Antibody variants against an acyl carrier protein

The target is an acyl carrier protein from Halomonadaceae.

Target sequence: MNEIKSILINMFEMEEDSISENKTLEELGLDSISIVELQSGLEATLGLPSESLSLMSEMTLEDIENSIERLKNDK

Starting antibody Fv, with each chain numbered sequentially: VH: QVQLVQSGAEVKKPGASVKVSCKASGYDFTSYPMHWVRQAPGQGLEWMGYINPYSGITKYAQNFQDRVTMTRDTSISTAYMELSRLRSDDTAVYYCARDKGRIPALVLDYWGQGTTVTVSS VL: DIVMSQSPSSLSASVGDRVTITCKSSQSLYRKRRNINLLAWYQQKPGKSPKLLIYWGNKLESGVPDRFSGSGSGTDFTLTISSLQPEDFATYYCQQFVNNVTFGQGTKLEIK

Every structure described here, and every gain or loss in binding, is a computed estimate rather than a measurement.

Our model suggests that the first replacement, light-chain Val98 to Asn in CDR-L3, hinders recognition of the target. Val98 hydrogen-bonds to target Ser32 through its backbone, and the candidate has no reliable bound structure. Asparagine offers the same backbone groups, so the branched valine side chain may help to hold them in position. The starting design remains the running best.

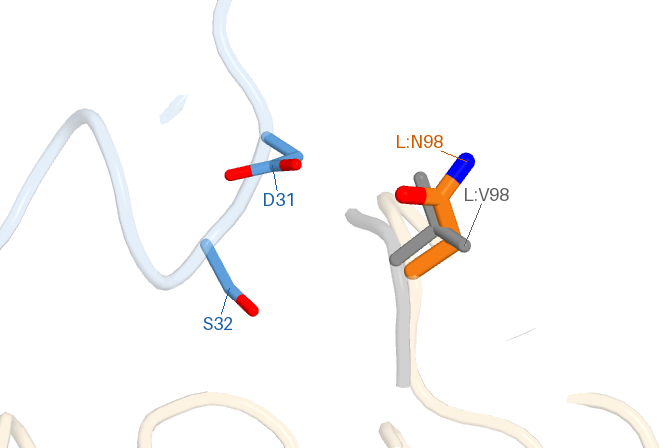
Light-chain Val98 to Asn, with the old side chain in gray, the new one in orange, and target Asp31 and Ser32 in blue. These views use one predicted model apiece and draw its polar contacts as dashes; the text goes by what most predictions agree on, which may be fewer bonds.

Relative to the running best, light-chain Arg33 to Ser in CDR-L1 makes the antibody a much poorer predicted binder. The arginine forms a salt bridge with Glu37 on a target helix. The candidate's placement is uncertain, but serine is short and neutral and probably cannot stand in for that charge pair.

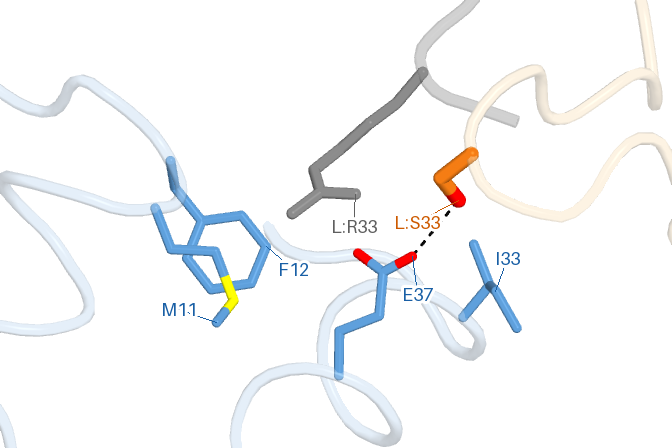
Light-chain Arg33 to Ser, with target Met11, Phe12, Ile33 and Glu37.

The next candidate combines heavy-chain Ile57 to Pro in CDR-H2 with light-chain Val98 to Tyr; computed binding is greatly diminished. Ile57 rests against target Met56 and the Val98 backbone holds target Ser32, but no dependable complex emerges after the change. Proline may distort one loop or tyrosine crowd the other, and their effects cannot be separated.

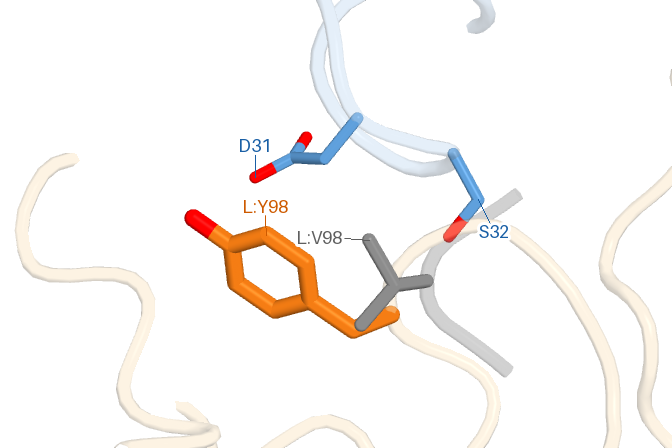
Light-chain Val98 to Tyr, with target Asp31 and Ser32.

Carrying heavy-chain Lys59 to Phe in CDR-H2 and light-chain Arg31 to Asn in CDR-L1, the antibody is expected to bind far worse than the running best. Lys59 pairs with target Glu26 and Glu58 and hydrogen-bonds to target Ser57, while Arg31 pairs with target Asp31. The new contacts are unresolved, but withdrawing positive charge from this acidic surface is a likely cause.

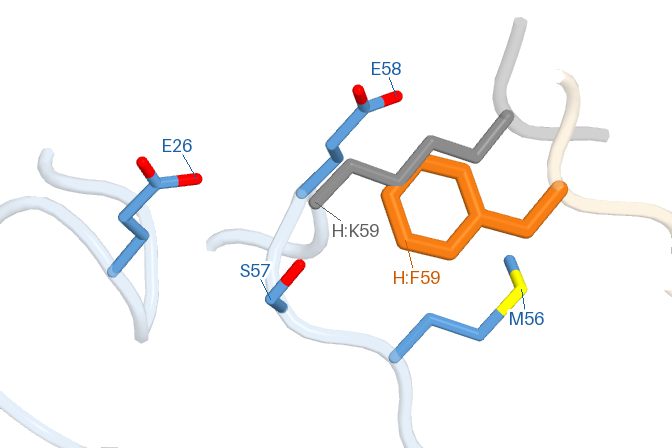
Heavy-chain Lys59 to Phe, with target Glu26, Met56, Ser57 and Glu58.

Heavy-chain Arg102 to Asn in CDR-H3 leaves the antibody a weaker predicted binder. The arginine lies along target Val36, Gln39 and Glu51, forms a salt bridge with target Glu43, and hydrogen-bonds to the backbone of target Leu53. Asparagine cannot be placed with confidence, and presumably lacks the length and charge to do the same work.

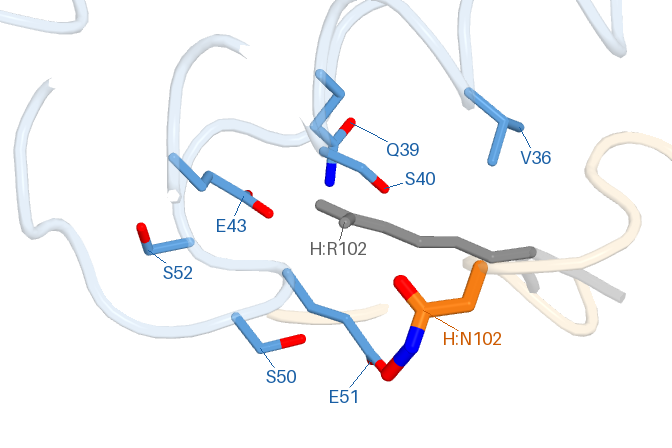
Heavy-chain Arg102 to Asn, with target residues including Val36, Gln39, Glu43 and Glu51.

Our model suggests that light-chain Arg33 to Phe severely hinders recognition. Phenylalanine cannot keep the salt bridge to target Glu37, and no clear binding arrangement appears. Since a large ring fails as small serine does, this position seems to need charge more than bulk.

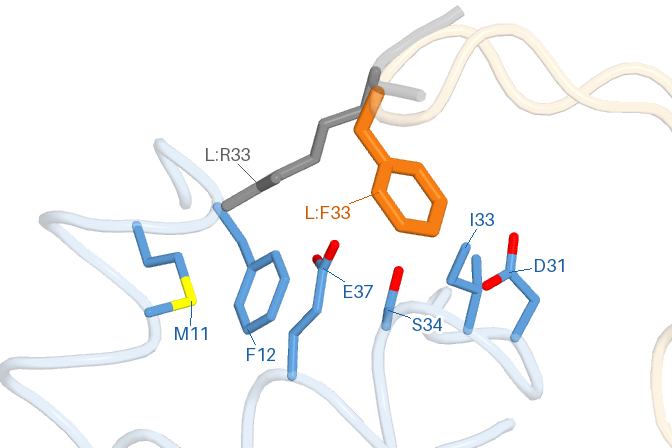
Light-chain Arg33 to Phe, laid onto the earlier design's pose, with target residues including Ile33, Ser34 and Glu37.

Relative to the running best, heavy-chain Ala105 to Gln in CDR-H3 gives a poorer modelled binder. Alanine grazes target Ser32 and Val36, and glutamine only Ser32. Nearby, heavy-chain Ile103 takes over target Val36 and Gln39 from heavy-chain Arg102, which gains a salt bridge to target Glu51. Heavy-chain Asn52 loses its hydrogen bond to target Ser54. The larger side chain apparently rearranges its neighbours at a net cost.

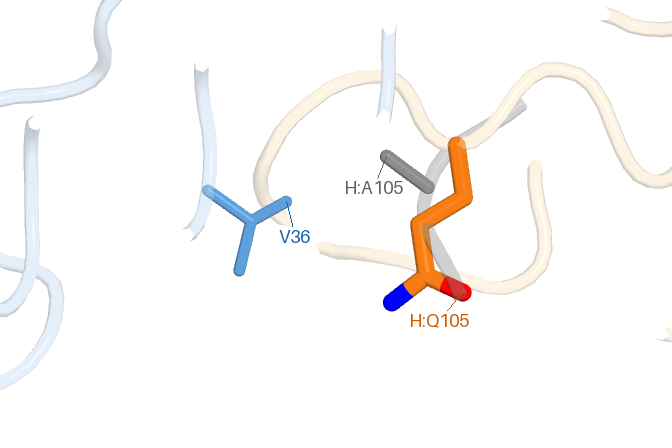
Heavy-chain Ala105 to Gln, with target Val36.

Another candidate has light-chain Leu38 to His in CDR-L1; predicted binding is sharply diminished. Leucine sits against target Asp31, and the position of the histidine is uncertain. A rigid, polar ring may fit this space badly, though the old contact alone does not explain so large a loss.

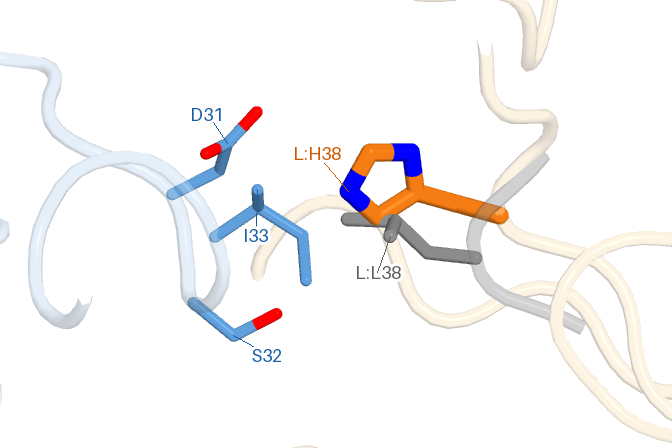
Light-chain Leu38 to His, with target Asp31, Ser32 and Ile33.

Carrying heavy-chain Tyr50 to Leu in CDR-H2 and light-chain Asn99 to Asp in CDR-L3, the antibody is computed to bind far worse than the running best. Tyr50 leans on target Met56. Asn99 touches target Glu26 and Ser57 and hydrogen-bonds to the backbone of target Leu30. An aspartate side chain cannot donate such a bond and may repel Glu26, but with paired replacements and no trustworthy structure the cause stays open.

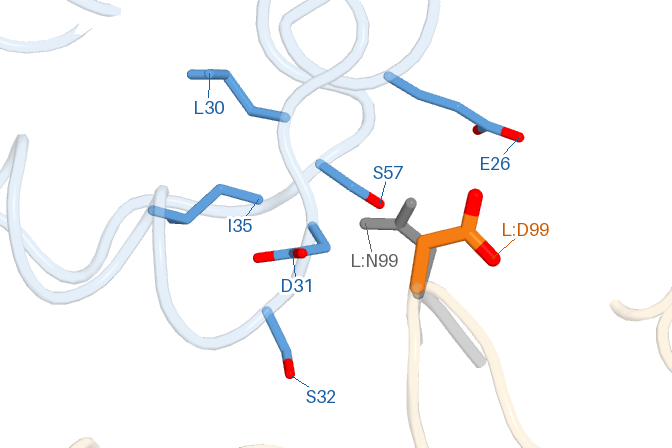
Light-chain Asn99 to Asp, with target residues including Glu26, Leu30 and Ser57.

Heavy-chain Tyr50 to Lys together with heavy-chain Tyr54 to Asp, both in CDR-H2, leaves the antibody a stronger predicted binder. Lys50 keeps the contact with target Met56 and adds a salt bridge to target Glu58. Asp54 trades the tyrosine's contact with target Leu71 for a salt bridge to target Arg70. Around them, heavy-chain Pro33 meets target Met56, and heavy-chain Ile57 leaves that residue and reaches target Asp63. Heavy-chain Asn52 and Lys59 lose their hydrogen bonds to target Ser54 and Ser57, respectively. Better charge matching plausibly outweighs these losses, although neither replacement can be credited alone. Both are carried forward in the new running best.

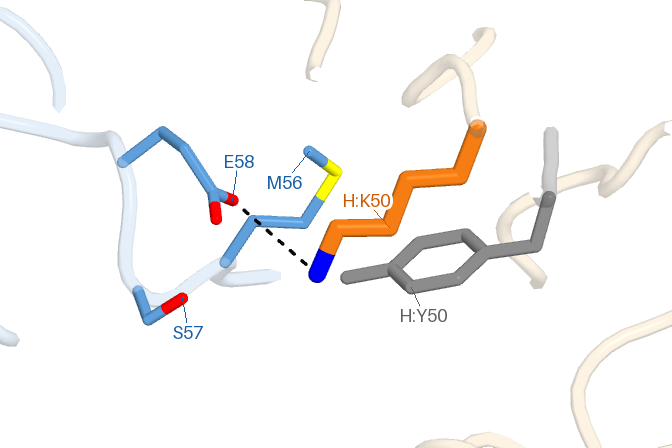
Heavy-chain Tyr50 to Lys, with target Met56, Ser57 and Glu58.

Our model suggests that heavy-chain Ile57 to Tyr strongly hinders recognition. In the running best, isoleucine fits against target Met59 and Asp63, whereas the candidate has no well-defined complex. The longer aromatic side chain may not fit where a compact aliphatic one does.

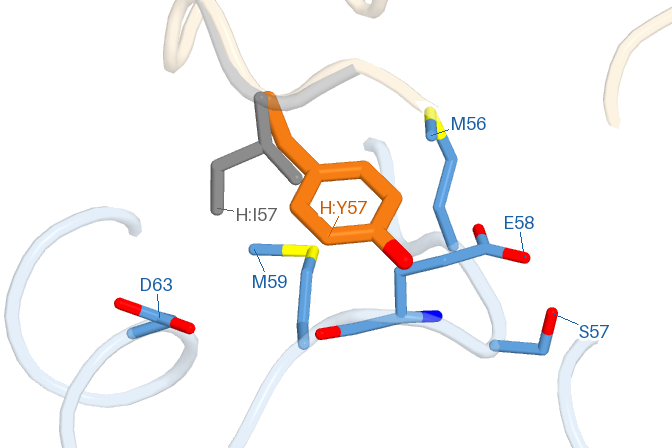
Heavy-chain Ile57 to Tyr, laid onto the earlier design's pose, with target residues including Met56, Met59 and Asp63.

Relative to the running best, heavy-chain Ser55 to Thr in CDR-H2 with heavy-chain Arg102 to Tyr makes a poorer predicted binder. Ser55 only brushes target Arg70, and threonine adds equally faint contacts with target Met59 and Ser67. Tyr102 stays against target Glu51 and hydrogen-bonds to target Ser40, while heavy-chain Ser31 and Tyr32 gain hydrogen bonds to Glu51. The arginine's links to target Glu43 and Leu53 disappear, which may outweigh these gains, though threonine could also contribute.

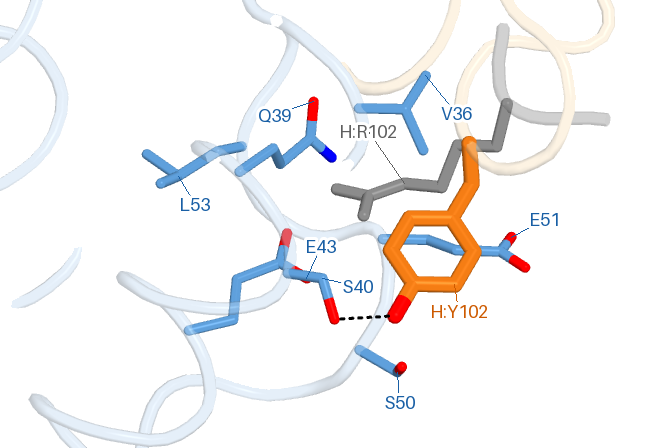
Heavy-chain Arg102 to Tyr, with target residues including Ser40, Glu43, Glu51 and Leu53.

The next candidate joins heavy-chain Arg102 to Thr with light-chain Arg31 to Tyr; modelled binding is greatly diminished. The arginines form salt bridges with target Glu43 and Asp31, respectively, and the candidate cannot be reliably positioned. Both new residues are neutral, which again points to lost charge pairing without showing which site matters more.

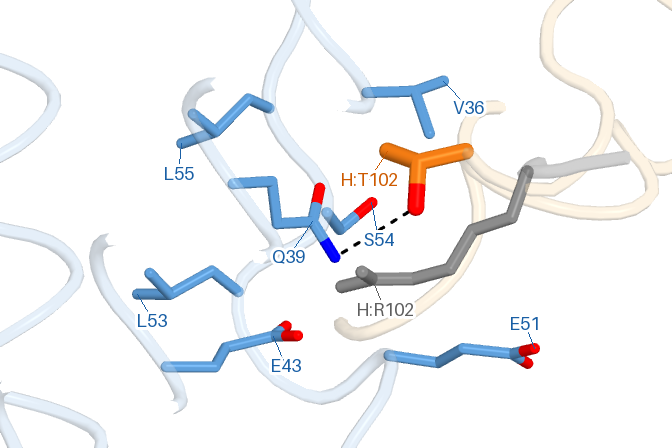
Heavy-chain Arg102 to Thr, with target residues including Gln39, Glu43, Glu51 and Leu53.

Carrying heavy-chain Asp54 to Thr, the antibody is expected to bind much worse than the running best. Aspartate pairs with target Arg70, whereas threonine makes no lasting contact with the target. This lone replacement suggests that the salt bridge matters greatly: even an acidic target can have a basic spot that calls for a carboxylate.

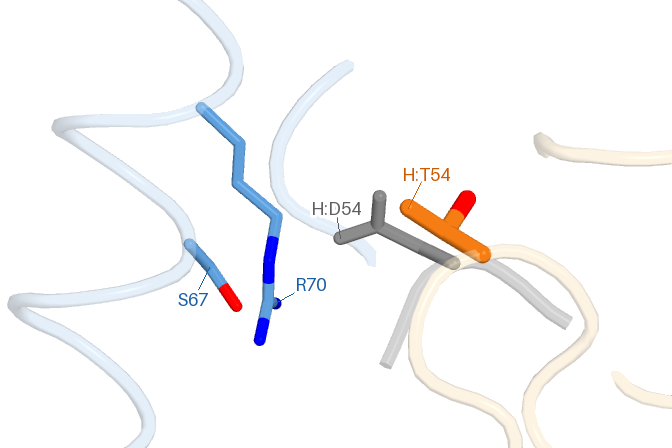
Heavy-chain Asp54 to Thr, with target Ser67 and Arg70.

Heavy-chain Ser55 to Gly leaves the antibody a stronger computed binder. Both residues merely skim target Arg70, but heavy-chain Asn52 regains its hydrogen bond to target Ser54. Glycine tolerates backbone angles that strain other residues, so it may let CDR-H2 settle more comfortably. This candidate becomes the running best.

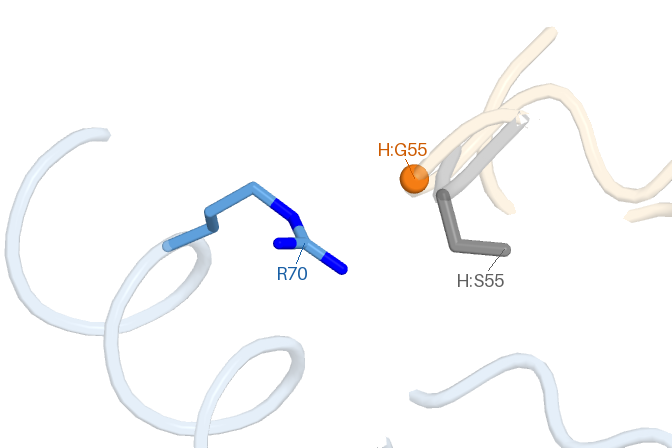
Heavy-chain Ser55 to Gly, with target Arg70.

Our model suggests that heavy-chain Asp28 to Gln in CDR-H1 enhances recognition. Aspartate forms a salt bridge with the target's terminal Lys75, while glutamine has no stable partner on the target, and heavy-chain Arg102 also loses touch with target Gln39. These contacts do not explain the gain, though shedding a negative charge near an acidic protein may help. The replacement is kept.

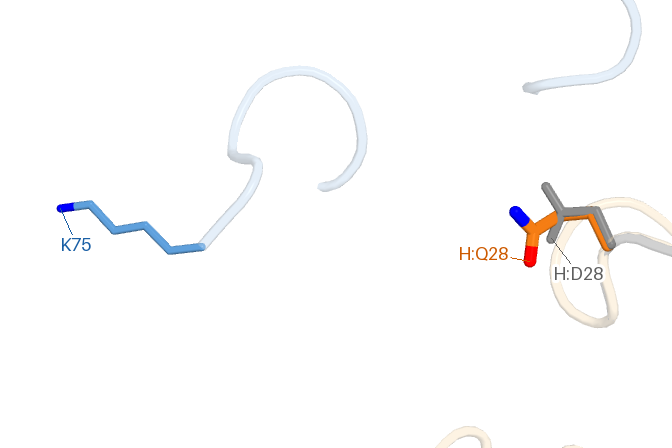
Heavy-chain Asp28 to Gln, with target Lys75.

The best design overall carries heavy-chain Asp28 to Gln, Tyr50 to Lys, Tyr54 to Asp and Ser55 to Gly, with the light chain unchanged. It is predicted to bind far better than the start, through a confidently modelled interface.

Final sequence: VH: QVQLVQSGAEVKKPGASVKVSCKASGYQFTSYPMHWVRQAPGQGLEWMGKINPDGGITKYAQNFQDRVTMTRDTSISTAYMELSRLRSDDTAVYYCARDKGRIPALVLDYWGQGTTVTVSS VL: DIVMSQSPSSLSASVGDRVTITCKSSQSLYRKRRNINLLAWYQQKPGKSPKLLIYWGNKLESGVPDRFSGSGSGTDFTLTISSLQPEDFATYYCQQFVNNVTFGQGTKLEIK

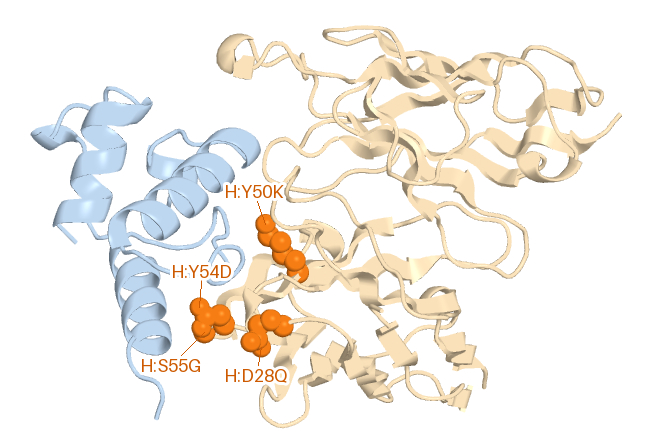
The whole final complex, with the target in pale blue, the antibody in pale orange, and side chains that differ from the start as orange spheres.

Against this target, the predictions favor long, positive side chains facing the acidic residues: light-chain Arg31 at target Asp31, light-chain Arg33 and Arg34 at target Glu37, heavy-chain Arg102 at target Glu43, and heavy-chain Lys50 and Lys59 at target Glu58. Target Arg70 calls for the opposite charge, supplied by heavy-chain Asp54. Among these antibody residues, single replacements support Arg33, Arg102 and Asp54, while the others rest on paired replacements or modelled contacts.

Between the charges, the predictions favor aliphatic side chains at heavy-chain Ile57 and light-chain Leu38, valine at light-chain position 98, whose backbone holds target Ser32, and probably a neutral amide at light-chain Asn99. Glycine suits heavy-chain position 55, and glutamine is preferred to aspartate at heavy-chain position 28. They disfavor neutralizing the central salt bridges, putting rings in place of the aliphatic contacts, and enlarging heavy-chain Ala105 to glutamine.